# Substitutions in a Minibinder Against the Ribonuclease P Protein Component

The target was the protein component of ribonuclease P from Alphaproteobacteria: MPGRLPRLTRRGEFLKVAGRGRKAARPGLVLQALPQPAGGLRLGFTATKKIGNAVARNRAKRRLREAARLTLGEAPPAGWDLVLIARDGTGRRPWPALLGDLRGALRQAGVPEGAAEPGLPPGHAPESAREPRP

The starting binder was 67 residues long: PSEYDIVKSQIETLESIVKNNPVSDEAKDLLLIIMAGFDMPEMESKKEDRAFQKLIKRLIDLIKAGQ

This is the structural model for those sequences.
């Protein structure tokens, strides 16, 4: 299913991305991106126990998973292993801000978002094409 | 003390150092990465211990660099 992006689930895979990938830190997450030229897109989600109990950690990871699905799911960029790490505020960050954090982190790490509007700097997106309006 | 306990103790020490000293955002982010990896519910392995030691050494080097 296109809405089910492949996952990184093993600690060794996360640590490989941590050691070799590019990092992009935003207020709502830390993104790590490792090129995998022969592969598709795989996503990992993790959080420290310092965020709180299992409910809080799972909520933060769920928000990152949904942000990634909305941002990358329609045209997943091939050739990337990505790890999204929740921060203290991930669970509380306003949704538009969390999506912006992810998009900014992807741009910073050099990961294309697929068929999104061409790479205008933040604040330069065309009004008519950027945020669909009635 | 197990390898797990050794890595856990190293992480706790480094967390204290980062909390109590002016360190770079790069160091703070690397600590978060290390902690998030360590806190995954996974059992294993001497390979993972070496991966942690490499990341821990990198964090120590960042802290020593002063930012």
């Amino acid at each position: 299913m296109p809405g089910r992006l492949p996952r990184l689930t093993r600690r060794g895979e996360f640590l490989k991305v941590a050691g070799r990938g590019r990092k992009a830190a935003r207020p709502g997450l830390v993104l790590q991106a490792l090129p995998q030229p022969a592969g598709g897109l795989r996503l990992g989600f993790t959080a420290t126990k310092k965020i709180g109990n299992a409910v809080a950690r799972n909520r933060a990871k769920r928000r990152l998973r949904e942000a990634a699905r909305l941002t990358l799911g329609e045209a997943p960029p091939a050739g990337w292993d990505l790890v999204l790490i929740a921060r203290d505020g991930t669970g509380r960050r306003p949704w538009p801000a969390l999506l912006g954090d992810l998009r900014g982190a992807l741009r910073q790490a050099g990961v294309p978002e697929g068929a999104a509007e061409p790479g205008l700097p933040p604040g330069h997106a065309p009004e008519s094409a950027r945020e669909p309006r009635p | 003390p197990s390898e797990y306990d050794i890595v856990k103790s190293q992480i706790e020490t480094l967390e204290s150092i980062v909390k109590n000293n002016p360190v770079s955002d790069e160091a703070k982010d690397l600590l978060l990465i290390i902690m998030a990896g360590f806190d995954m519910p996974e059992m294993e392995s001497k390979k993972e211990d070496r991966a942690f030691q490499k990341l821990i050494k990198r964090l120590i080097d960042l802290i020593k660099a002063g930012q």

The modelled site included a helical stretch of the target carrying R11, F14, L15 and A18, and a strand surface carrying K23, V30, Q32 and I85. It also took in the segment from T46 to K50. The binder's helix 2 lay across these regions, the following loop and helix 3 met the helical stretch, and helix 1 reached target K50.

All structures and effects on binding were computed, not measured. Each mutant was compared with its parent sequence, the best design up to that point.

Mutant 1. The pair D29S and G37R was predicted to impair binding severely. In the parent, binder D29 in helix 2 formed salt bridges with target K23 and R87, while G37, further along the helix, made a backbone hydrogen bond to target R11. The mutant could not be placed reliably on the target. Serine gave up the charge needed for those bridges, and arginine put a positive charge near R11, so either or both could have been responsible.

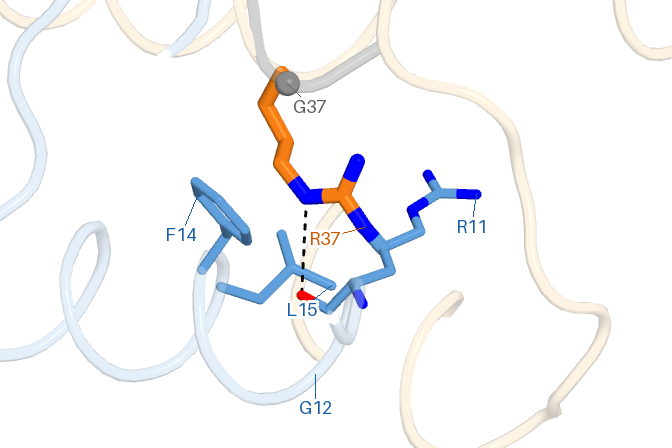
G37R with target R11, G12, F14 and L15, showing the old side chain in gray, the new one in orange and target residues in blue. Here and below, any dashes link polar atoms that lie close in one sampled model; the text counts only contacts that most of the models share.

Mutant 2. For E44P, the prediction was a large improvement on the parent sequence. Binder E44, in the loop between helices 2 and 3, had no lasting contact with the target, whereas proline rested against target R11. Proline restricts the backbone and may have steadied the loop there. The gain came although binder A36 lost its backbone hydrogen bond to target T46 and binder E42 stopped packing against R11. E44P was carried forward.

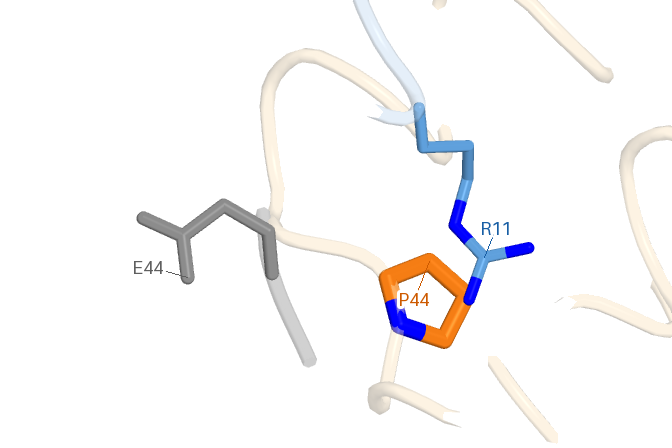
E44P beside target R11.

Mutant 3. The computed effect of A36Q with D39Y was strongly detrimental. Both positions lay in helix 2, where A36 grazed target T46, A47, T48 and I85, and D39 lay against target T48 and K49, hydrogen-bonding to the K49 backbone. No dependable complex emerged. The larger side chains may have crowded this segment, but their effects could not be separated.

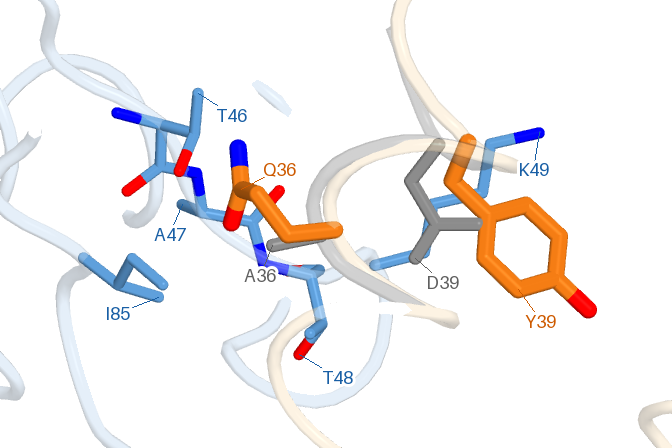
A36Q and D39Y laid onto the parent's pose, with target T46, A47, T48, K49 and I85.

Mutant 4. With R58Y in place, the binder was expected to fall far short of the parent sequence. Binder R58 in helix 3 had donated a hydrogen bond to the backbone of target G19. The mutant's position on the target was uncertain, but a rigid aromatic ring probably could not reproduce arginine's long, flexible reach.

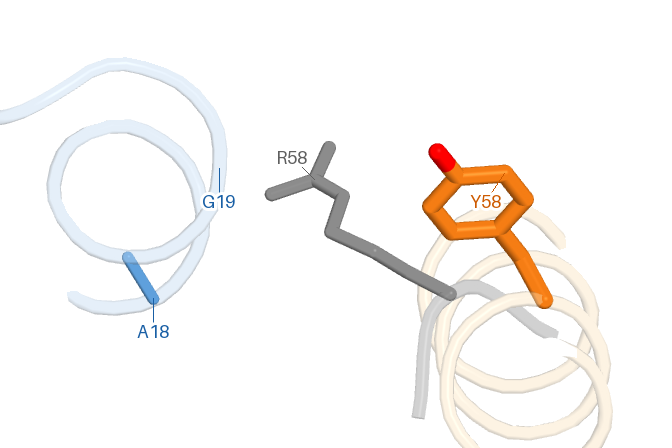
R58Y superimposed on the parent's pose, near target A18 and G19.

Mutant 5. Combining G37E and D39Y greatly weakened predicted binding. No clear binding mode remained to show what became of the parent's contacts with target R11, T48 and K49. Tyrosine may have broken the hydrogen bond to the K49 backbone, and glutamate may have been ill suited to nonpolar target F14 and L15. D39Y was shared with mutant 3, which cast suspicion on it without isolating its effect.

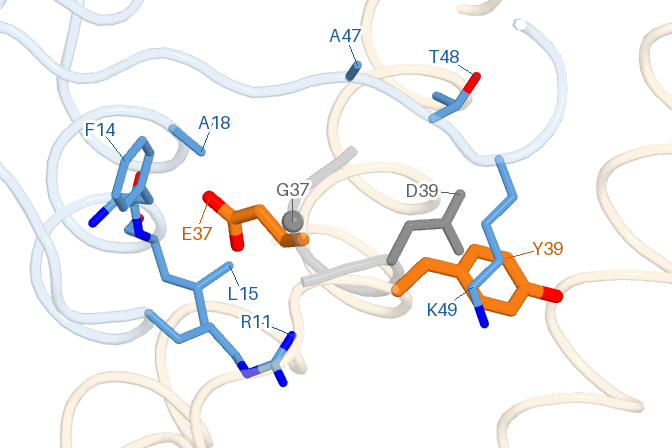
G37E and D39Y laid onto the parent's pose, with target residues including R11, F14, L15, T48 and K49.

Mutant 6. For A36D, the computed result was a steep regression from the parent sequence. The binder's small alanine had sat at the edge of contact with target T46, A47, T48 and I85, and the aspartate mutant had no trustworthy placement. A carboxylate in this uncharged space would probably shed water without finding a compensating charge.

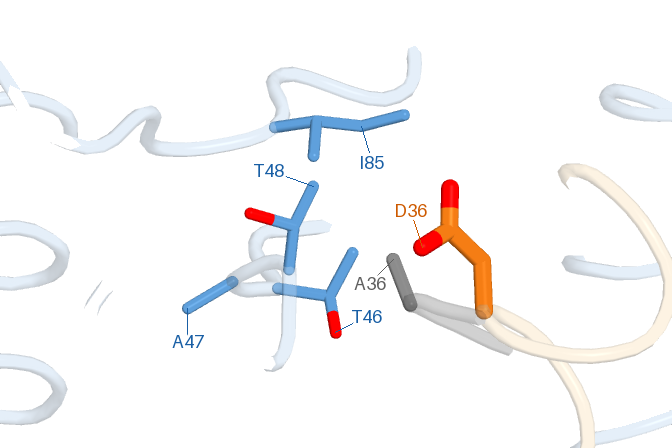
A36D among target T46, A47, T48 and I85.

Mutant 7. The effect of I33T on predicted binding was highly unfavorable. Binder I33 in helix 2 had nestled against target A18, K23, Q32 and I85, linking the helical and strand parts of the site. The mutant could not be positioned with confidence. Threonine is branched like isoleucine but smaller and polar, so it probably supplied too little nonpolar surface.

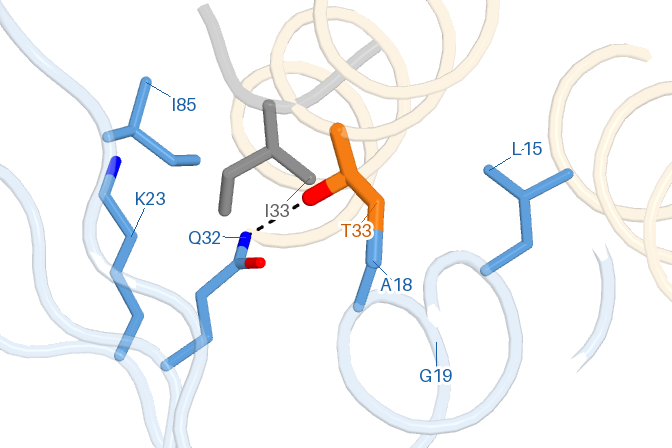
I33T with target L15, A18, G19, K23, Q32 and I85.

Mutant 8. Carrying L30D, the binder was predicted to underperform the parent sequence by a wide margin. Binder L30 had only brushed target K23, yet the mutant yielded no reliable complex. So slight a contact did not explain the loss. Aspartate is a poor helix former and may have disturbed helix 2 or the binder's own packing.

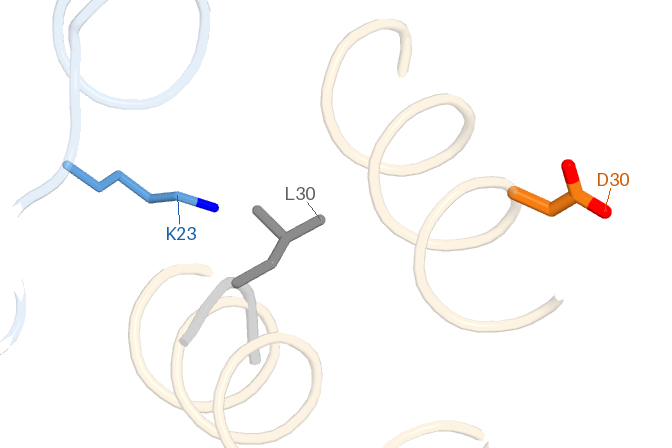
L30D overlaid on the parent's pose, beside target K23.

Mutant 9. The substitution I33Y sharply impaired modelled binding. Isoleucine's fit against target A18, K23, Q32 and I85 gave way to an ill-defined arrangement. Tyrosine was probably too bulky or too flat for the space. Taken with I33T, this suggested that the position needed both nonpolar character and a particular size.

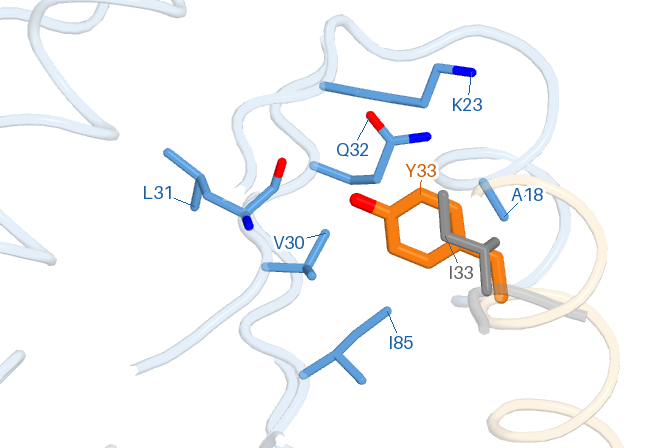
I33Y with target A18, K23, V30, L31, Q32 and I85.

Mutant 10. For F52E, the prediction was a major step back from the parent sequence. Binder F52 in helix 3 had pressed against target R11 and L15, and the mutant's placement was unresolved. Although glutamate can pair with arginine, it apparently could not replace a broad ring covering leucine and the arginine side chain.

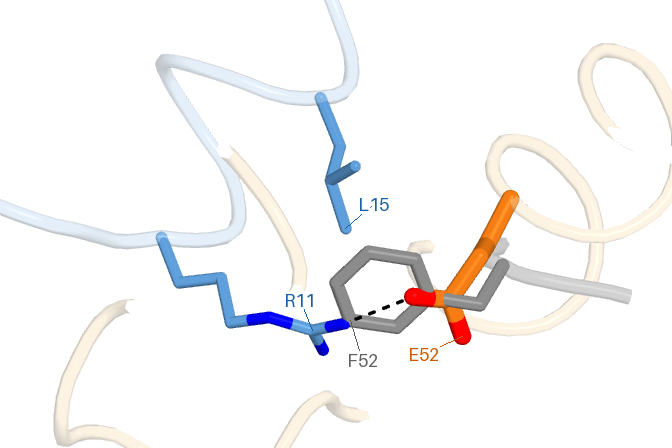
F52E facing target R11 and L15.

Mutant 11. The predicted effect of A36V was detrimental. Valine made fuller contact with target T46, A47, T48 and I85, which alanine had only skimmed, but binder D39 lost its packing against T48. The branched side chain may have held helix 2 slightly away from this segment. The penalty was milder than with aspartate, suggesting that added bulk was costly and charge more so.

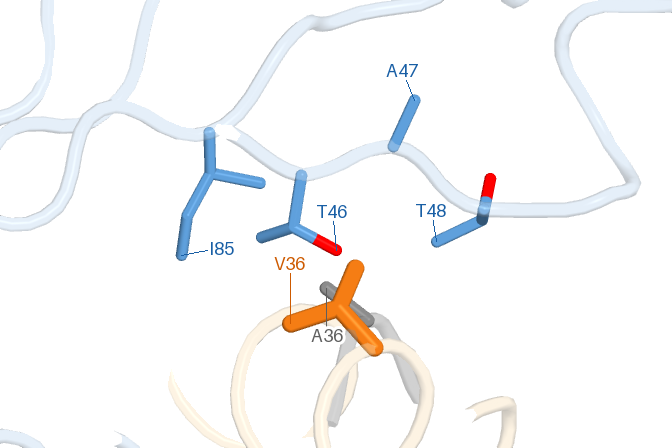
A36V among target T46, A47, T48 and I85.

Mutant 12. With E48L in place, the binder was expected to bind less well than the parent sequence. Binder E48 in helix 3 had lain against target R11, G12 and L15, forming a salt bridge with R11 and a hydrogen bond to the G12 backbone. Leucine kept no persistent contact.

Elsewhere, binder F38 lost a backbone hydrogen bond to R11, and P44 lost its packing there. Binder E42 gained packing and a hydrogen bond with R11, and A36 regained its bond to target T46, but these apparently did not make up for glutamate's polar anchoring.

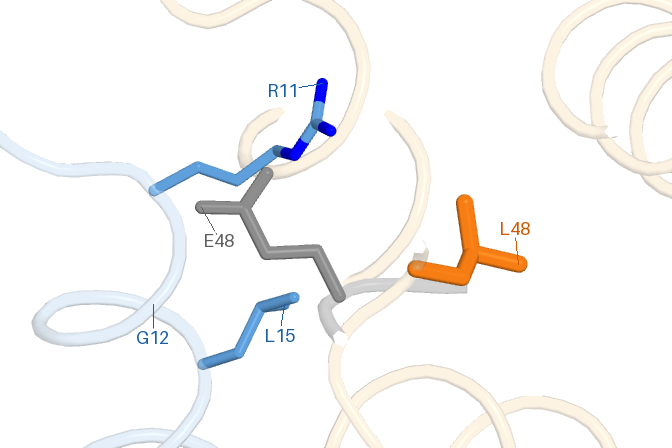
E48L with target R11, G12 and L15.

Mutant 13. The substitution E26D was predicted to improve binding. Binder E26, early in helix 2, had made only glancing contact with target K23, whereas aspartate formed a salt bridge with it. Binder D29 also recovered the bridge to K23 seen in the starting design. Since the charge was unchanged, the shorter side chain probably held it in a better position. E26D joined E44P in the parent sequence.

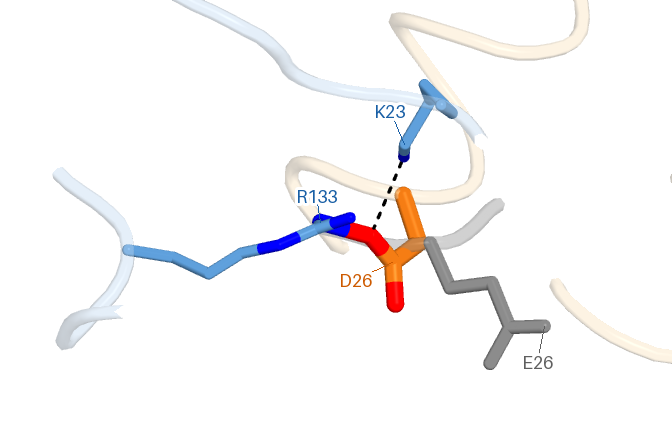
E26D with target K23 and R133.

Mutant 14. For I33S, the computed result was a large regression from the parent sequence. Serine formed a hydrogen bond to target Q32 but gave up isoleucine's packing against target A18, K23, Q32 and I85. As with threonine, a small polar group seemed a poor exchange for well-fitted nonpolar bulk.

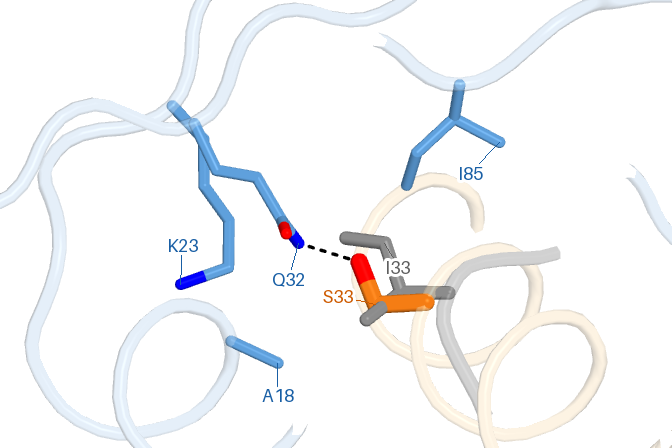
I33S with target A18, K23, Q32 and I85.

Mutant 15. The effect of G37I together with E42G on predicted binding was favorable. Binder I37 kept the backbone hydrogen bond to target R11 and added packing against R11, F14 and L15, while loop position 42 kept its own backbone bond to R11. Binder A36 gained packing and a backbone hydrogen bond with target T46, binder I33 traded target A18 for V30, and binder M35 lost contact with target T48.

Isoleucine plausibly covered a nonpolar patch that glycine had left bare, which would also fit the poor predictions for the pairs containing charged G37R and G37E. Neither G37I nor E42G was examined alone, so the credit could not be divided. Both were carried forward.

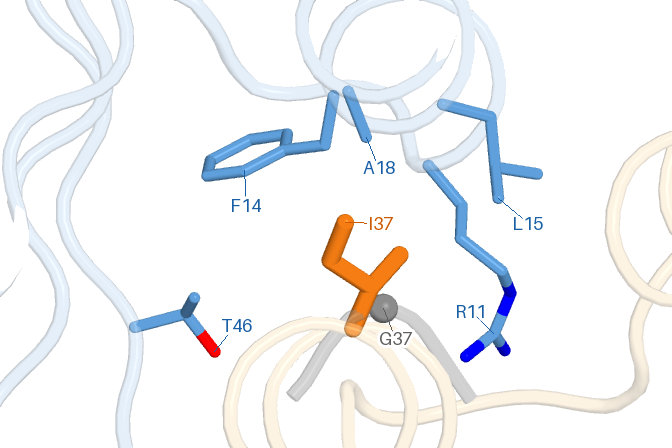
G37I with target R11, F14, L15, A18 and T46.

Mutant 16. With T13I in place, the binder was predicted to roughly match the parent sequence. Neither threonine nor isoleucine at this helix 1 position made sustained contact with the target, consistent with the lack of change. The substitution was not retained.

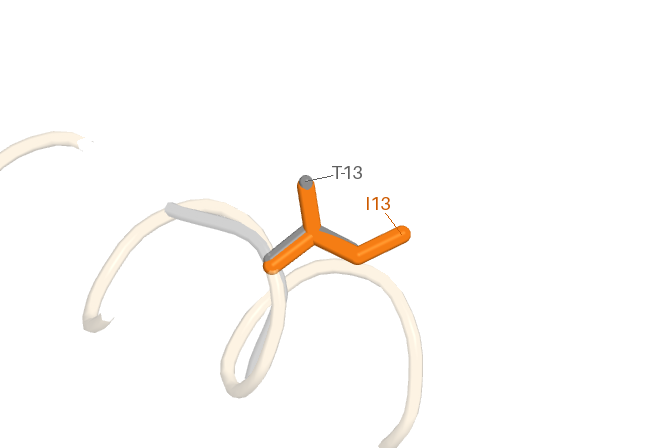
T13I, with no target residue close enough to be drawn.

The best design overall carried E26D, G37I, E42G and E44P. Its interface was modelled with confidence, and its predicted binding was far better than that of the starting binder.

Final sequence: PSEYDIVKSQIETLESIVKNNPVSDDAKDLLLIIMAIFDMPGMPSKKEDRAFQKLIKRLIDLIKAGQ

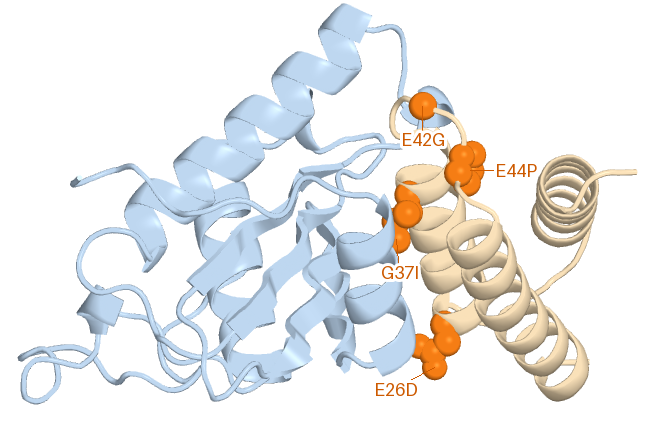
The final complex, with the target in pale blue, the binder in pale orange and side chains that differ from the start as orange spheres.

Against this target, the predictions favored a helix 2 with a closely fitted nonpolar centre and acidic flanks. At the centre, binder I33 covered the target's strands, A36 stayed small beside target T46 to T48, and I37, introduced together with G42, met target F14 and L15. On one flank, binder D26 and D29 paired with target K23, and D29 with R87 as well. On the other, binder D39 hydrogen-bonded to target T48 and K49.

Along the target's helical stretch, they favored proline at binder position 44, glutamate at 48 and phenylalanine at 52, all gathered around target R11, with arginine at 58 reaching the backbone of target A18 and G19.

They disfavored small polar residues or tyrosine at binder position 33, added bulk or charge at 36, acidic replacements for L30 or F52, and loss of the polar contacts of E48 or R58. Charged residues at 37, D29S and D39Y also looked best avoided, although the evidence against them came only from paired substitutions.